Reshaping a minibinder against an Enterobacterales fimbrial protein

A lone lysine stood out among the threonines, valines and leucine of one strand in the target, a fimbrial protein from Enterobacterales. That strand and a separate hydrophobic groove formed the site for a 93-residue minibinder. All structures and outcomes here came from a prediction model and may not reflect real binding.

Target sequence: MTKWRLKQGVLAAITMVLSPGGWAISTAPTLTVKVTVLSQPCVIPPGEENITLDFGSVVTKDLYAYTRTAPKDFAIHLAKCDTRIAKTVKVTFSGTEDPALPGLLALDAGSAGKGIAIGLETAAGAVLKLNQASDAYTLMDGDNRISMKAYAQIEPEAQAKRSLNEGAFRASAVFTLDYE

Starting binder: DSLEGETLKFRVKHKGEEVDININFEGRHSEYILKIPVSDNPEFRKYVVKEIDKKLDDFLKDHDLDVIVEKFKGDEVEVTKKRRKRKYLIKFR

Co-folded model of the target and the binder:
């Protein structure tokens, strides 16, 4: 038989509860918690952690006719991804939902333009609801870009009454990444 | 990123019970086993686990580290497995 080499990462202790006054190992009630700390799977480059998407000129006549603007592309850049740490990522956009358009992002207070909300889609055009995790995106080692689309959509009452308030608008959301 | 030499120390108090928690980090991608002398009170044990998870999240959010908290077999109370989430901003105009 060859000699065994044992490498132990964790030593379990055998503990017995016995009466005092001897060679007994006393036990006390304990809670055992295992904590594993991992590096981030990817890095969003400095300067890319805040995304601004400018719709440019939104033609109100098109909103009345077609309900939505044409979708505008954007991406989340995930650099230095290590697939040994995580193989997939899900994105959640969090913010205030528009009461008239559930699942769409409400405009920020103080916007001059009114009667619209911001919708999100996957690159393939599937709906991404606000406050709901996306489907998983498969990661590659190195650089990844998670492509998505955004659009402006007219609220039903504004469309029916042709009552959009034109003007500059702003909307803000937080996004988070869930790696697996 | 390295947590070598870092220490997270805090006290948990709940309904007249308390315990001090001290976590000494060593290296990266490390596994830590905490043995915490607390009463057999299952409510307090669950509370302690929840506070550890919260404190680890707060401590590690600026270190670009994920935390996975798992229960250990045997005399364990439930432990929530968790990855730290960073928050990012998107603006539309």

The binder's third strand initially paired with the target's strand around Lys34, while its last strand lay in the groove. Every substitution was made in the binder, on the running best, which was at first the starting design.

The first variant combined glutamate 70 to aspartate with aspartate 75 to asparagine. Glu70 had formed backbone and salt-bridge contacts with the target's Lys34, while Asp75 had no steady partner. The binder was predicted to bind about as well as before, and neither substitution was kept. Asp70 lost contact, but Asn75 paired with the target's Thr32 backbone, perhaps compensating.

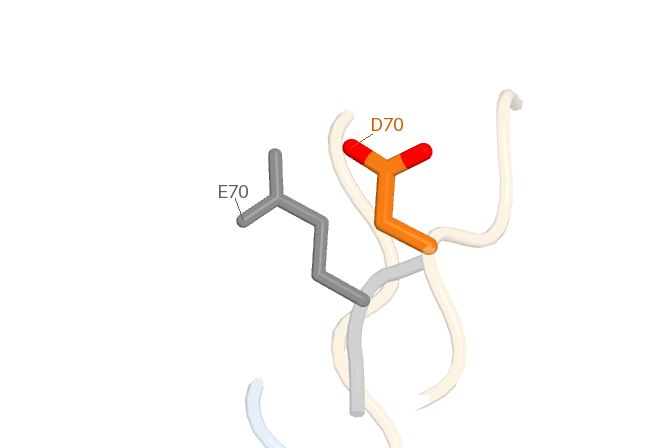
Glutamate 70 to aspartate, with the old side chain gray and the new orange; target residues, blue in close-ups, are too distant to appear here. These views use one predicted model apiece and draw its polar contacts as dashes; the discussion ignores those that don't recur across predictions.

Valine 38 to proline came with lysine 87 to histidine. Val38 had hydrogen-bonded to the target's Pro29 backbone, and Lys87 had rested against its Val174 and Thr176. Computed binding was unaltered, so the running best stayed. Pro38 gave up the hydrogen bond but touched the target's Ala28, while His87 retained both neighbours.

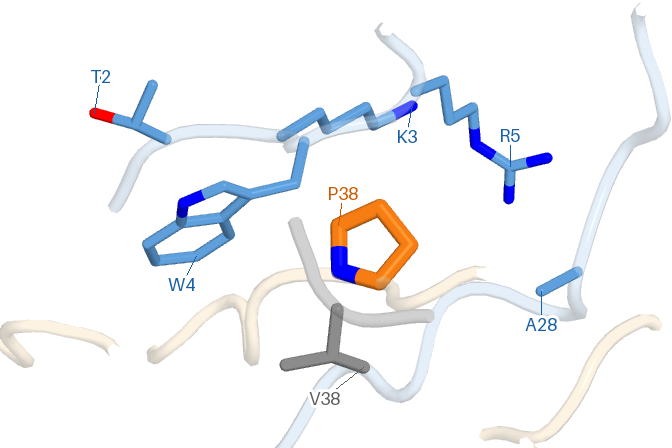
Valine 38 to proline, with target residues including Trp4 and Ala28.

Phenylalanine 92 to tyrosine altered a ring nestled among the target's Leu53, Phe55, Leu105, Ile118, Leu120, Ala150 and Ala171. Predicted affinity decreased, and phenylalanine stayed. Tyrosine reached the same residues, but its hydroxyl was probably costly to bury in such a nonpolar pocket.

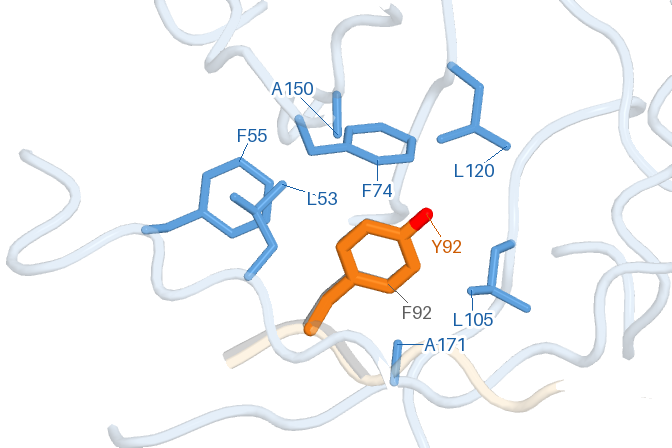
Phenylalanine 92 to tyrosine, among target residues including Leu53, Phe55 and Leu120.

Proline 37 to histidine changed a residue that had only grazed the target's Pro29 and Thr30. The modelled binder ended up binding about as well, and the variant was set aside. Histidine also brushed the target's Trp23 and Ala28, contacts apparently too light to matter.

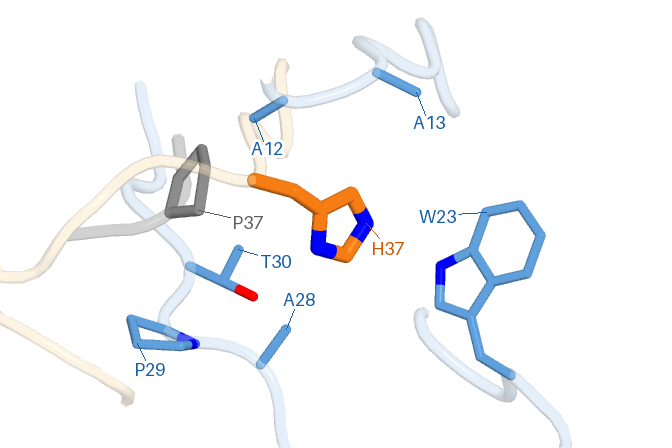
Proline 37 to histidine, near the target's Trp23, Ala28, Pro29 and Thr30.

Isoleucine 68 to methionine replaced a residue that paired with the target's Thr36 backbone and leaned on its Leu38. The calculation gave essentially unchanged binding, so isoleucine remained. Methionine preserved both contacts and added packing against Thr36, suggesting that either hydrophobic side chain served.

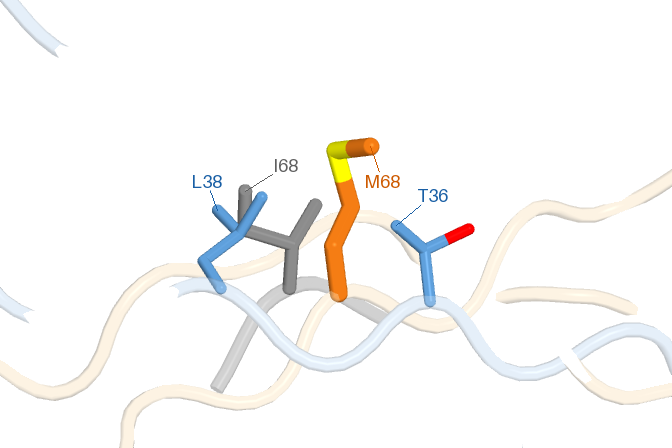
Isoleucine 68 to methionine, beside the target's Thr36 and Leu38.

Isoleucine 21 to leucine accompanied aspartate 64 to leucine. Ile21 had no regular target contact, whereas Asp64 had bonded to the target's Gln40 backbone. Predicted affinity increased, and this variant became the running best. Neither leucine touched the target steadily, so the contacts did not explain the gain, and neither could be credited alone.

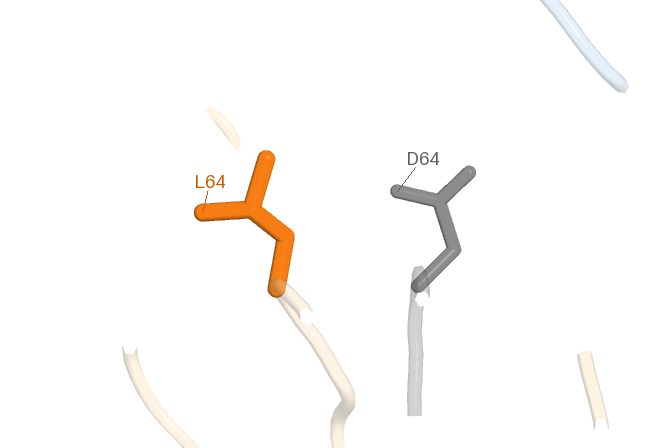
Aspartate 64 to leucine, with no target residue near enough to draw.

Leucine 65 to tryptophan enlarged a side chain lying against the target's Val37. The binder was predicted to bind worse, and leucine was retained. Trp65 found no steady partner and the pose shifted: the binder's Asp66 and Ile68 lost their backbone pairing, while its Val77 and Val79 gained some. The bulky ring probably did not fit the existing arrangement.

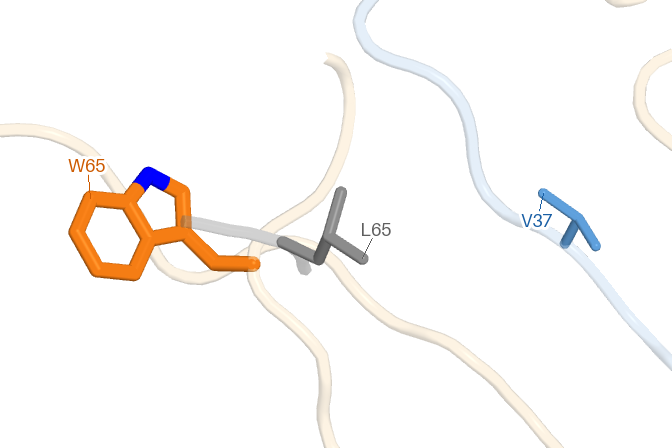
Leucine 65 to tryptophan, near the target's Val37.

Isoleucine 36 to lysine was tested with phenylalanine 92 to methionine. Ile36 had paired with the target's Leu31 backbone, and Phe92 had filled the hydrophobic pocket. Computed binding was weaker, and both were dropped. Lys36 kept the pairing, but Met92 no longer packed against the target's Leu120, Ala150 or Ala171. An underfilled pocket or a charge near Leu31 could have been responsible.

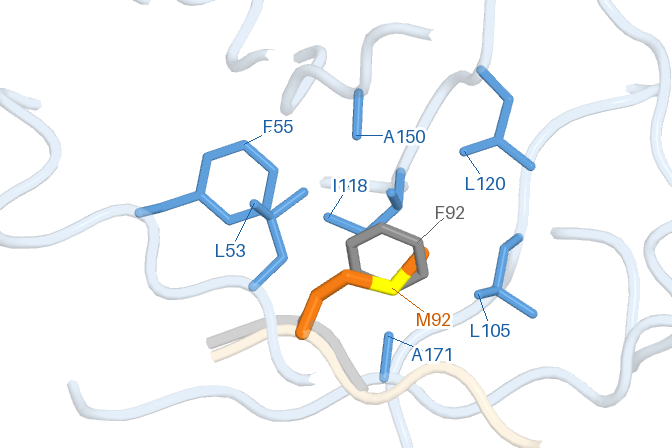
Phenylalanine 92 to methionine, among target residues including Leu53, Phe55, Leu105 and Ile118.

Tyrosine 32 to tryptophan changed a residue that bonded to the target's Val35 backbone and covered its Val37. Predicted affinity fell sharply, leaving the running best in place. Tryptophan kept those contacts, but the pose moved and the binder's Asp66 and Ile68 again came unpaired. Extra bulk near Val37 seemed poorly accommodated.

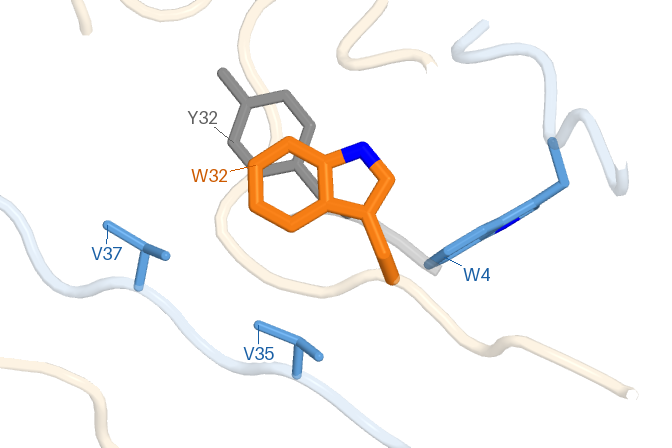
Tyrosine 32 to tryptophan, with the target's Trp4, Val35 and Val37.

Lysine 81 to alanine shortened a fifth-strand residue that had no stable target contact. The modelled binder ended up binding better and became the running best. Ala81 formed backbone hydrogen bonds with the target's Thr36 and Leu38, while the binder's Asp66 released Leu38. Removing the long, charged side chain probably let the fifth strand settle against the target.

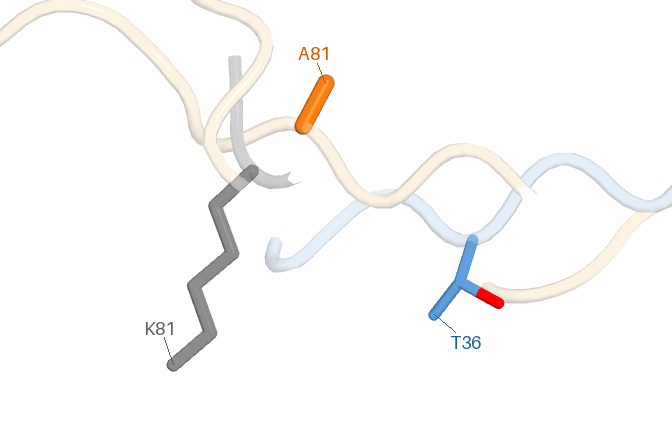
Lysine 81 to alanine, beside the target's Thr36.

Arginine 93 to glutamine altered the binder's last residue, which packed against the target's Thr52 and Asp54, paired with its Leu53 and Phe55, and formed a salt bridge with Asp54. The prediction was tighter binding, and glutamine was carried forward. It preserved everything except the salt bridge. A neutral side chain may have suited the neighbourhood of the target's Arg170, although that close approach of like charges had already disappeared in an earlier variant.

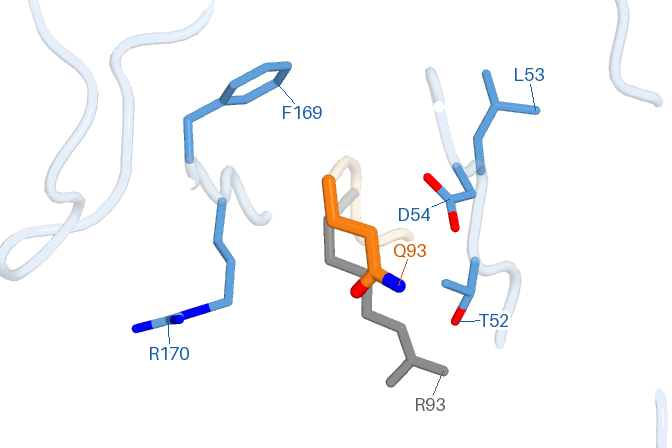
Arginine 93 to glutamine, with target residues including Thr52, Asp54 and Arg170.

Arginine 83 to glutamine replaced a side chain resting on the target's Gln40. Predicted affinity decreased, so arginine stayed. Glutamine kept the packing and even added a hydrogen bond to the Gln40 backbone. The local contacts did not explain the decline, though others shifted farther along the target's strand.

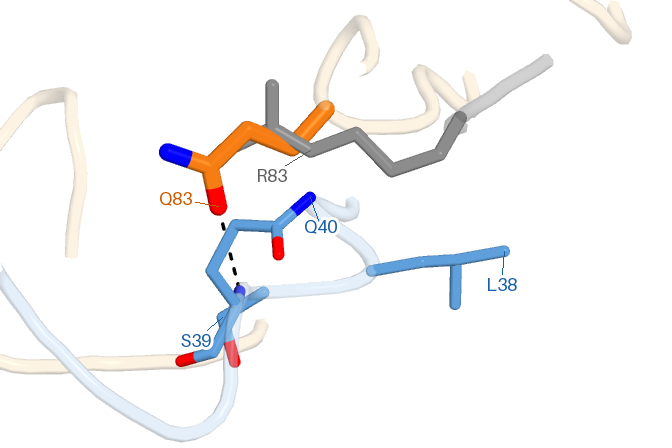
Arginine 83 to glutamine, beside the target's Leu38, Ser39 and Gln40.

Lysine 85 to proline changed a loop residue that lay against the target's Thr176 and formed a salt bridge with its Asp178. The binder was expected to bind worse, and proline was discarded. Pro85 merely skimmed the target's Thr176 and Leu177. Losing the charge pair, perhaps along with stiffening the loop, was the likely cost.

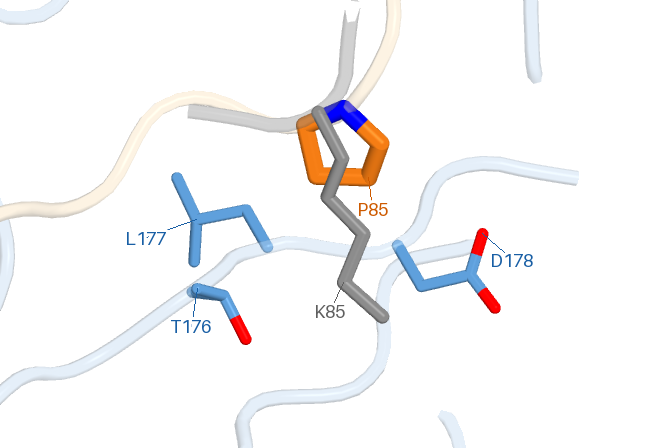
Lysine 85 to proline, near the target's Thr176, Leu177 and Asp178.

Lysine 35 to asparagine altered a third-strand residue hydrogen-bonded to the target's Thr32. Computed binding was far weaker, and lysine remained. Asparagine still bonded to Thr32, so the contacts offered no explanation; its lower preference for strands was one possibility.

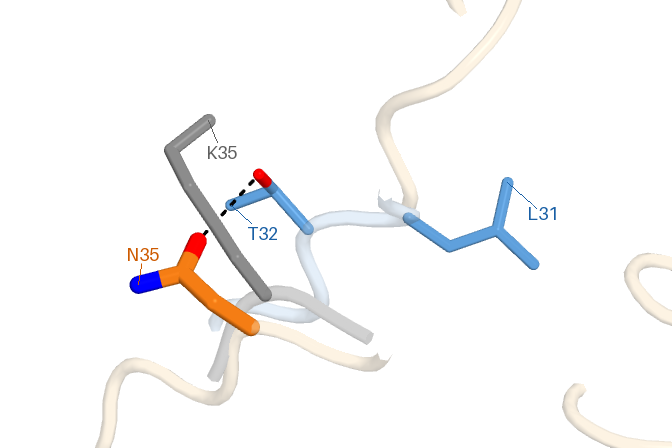
Lysine 35 to asparagine, beside the target's Leu31 and Thr32.

Lysine 35 to asparagine was then combined with leucine 89 to lysine. Lys35 had bonded to the target's Thr32, and Leu89 to its Ile51 backbone. Predicted affinity dropped steeply, and the pair was rejected. Both hydrogen bonds survived. Asn35 alone had caused a large loss, so little could be concluded about Lys89 except that it brought no rescue.

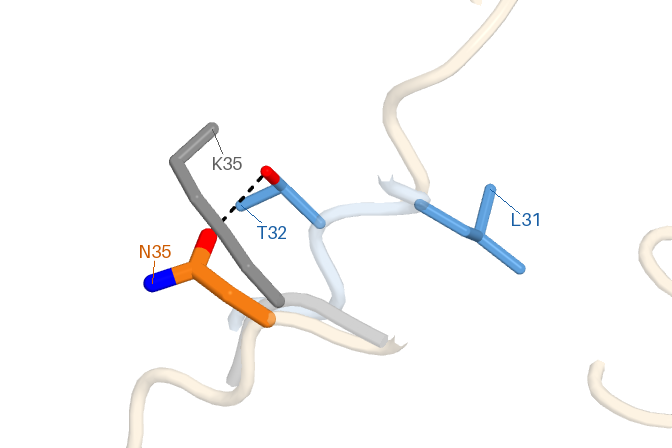
Lysine 35 to asparagine in the double variant, with the target's Leu31 and Thr32.

Glutamate 78 to valine came with tyrosine 88 to histidine. Glu78 had formed a salt bridge with the target's Lys34, while Tyr88 had packed against its Ile44, Glu49 and Phe175. The modelled binder ended up binding worse, and neither was adopted. Val78 touched Lys34 without the charge pair; His88 kept its neighbours and added a hydrogen bond to the Glu49 backbone. Either the lost salt bridge or the smaller, more polar ring might have been to blame.

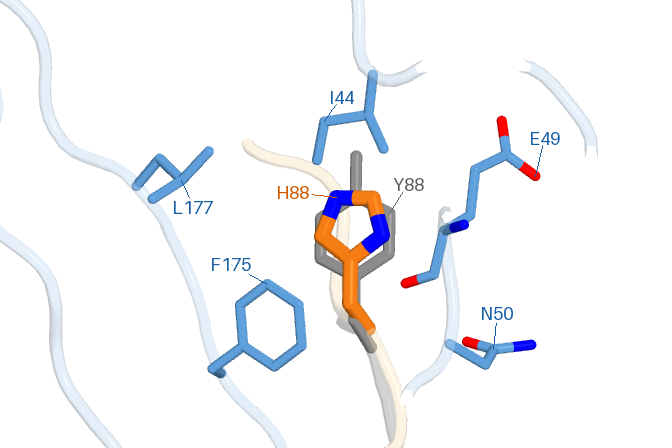
Tyrosine 88 to histidine, among target residues including Ile44, Glu49 and Phe175.

The overall best design carried isoleucine 21 to leucine, aspartate 64 to leucine, lysine 81 to alanine and arginine 93 to glutamine. It was predicted to bind far better than the start, with a confidently modelled interface.

Final binder: DSLEGETLKFRVKHKGEEVDLNINFEGRHSEYILKIPVSDNPEFRKYVVKEIDKKLDDFLKDHLLDVIVEKFKGDEVEVTAKRRKRKYLIKFQ

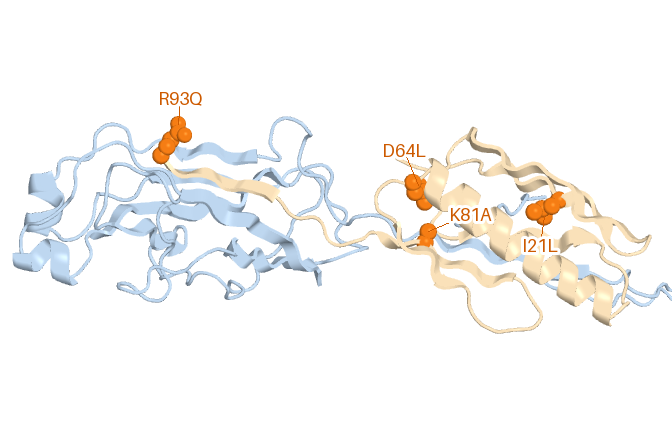
The final complex, with the target pale blue, the binder pale orange and the substituted side chains as orange spheres.

The predictions favored a binder that flanked the target's Lys34 strand with its third and fifth strands and filled the groove with its last. Along the flanking strands, they favored small Ala81, Lys35 over asparagine, and Arg83 over glutamine. The binder's Glu31 and Glu78 supplied salt bridges to the target's Lys34, though their individual worth was not isolated. In the groove, the binder's Tyr88, Ile90 and Phe92 carried the hydrophobic packing, with Lys85 pairing with the target's Asp178 and neutral Gln93 preferred at the end. The predictions argued against a hydroxyl in the Phe92 pocket, proline at binder position 85, and tryptophan at binder positions 32 or 65, near the target's Val37.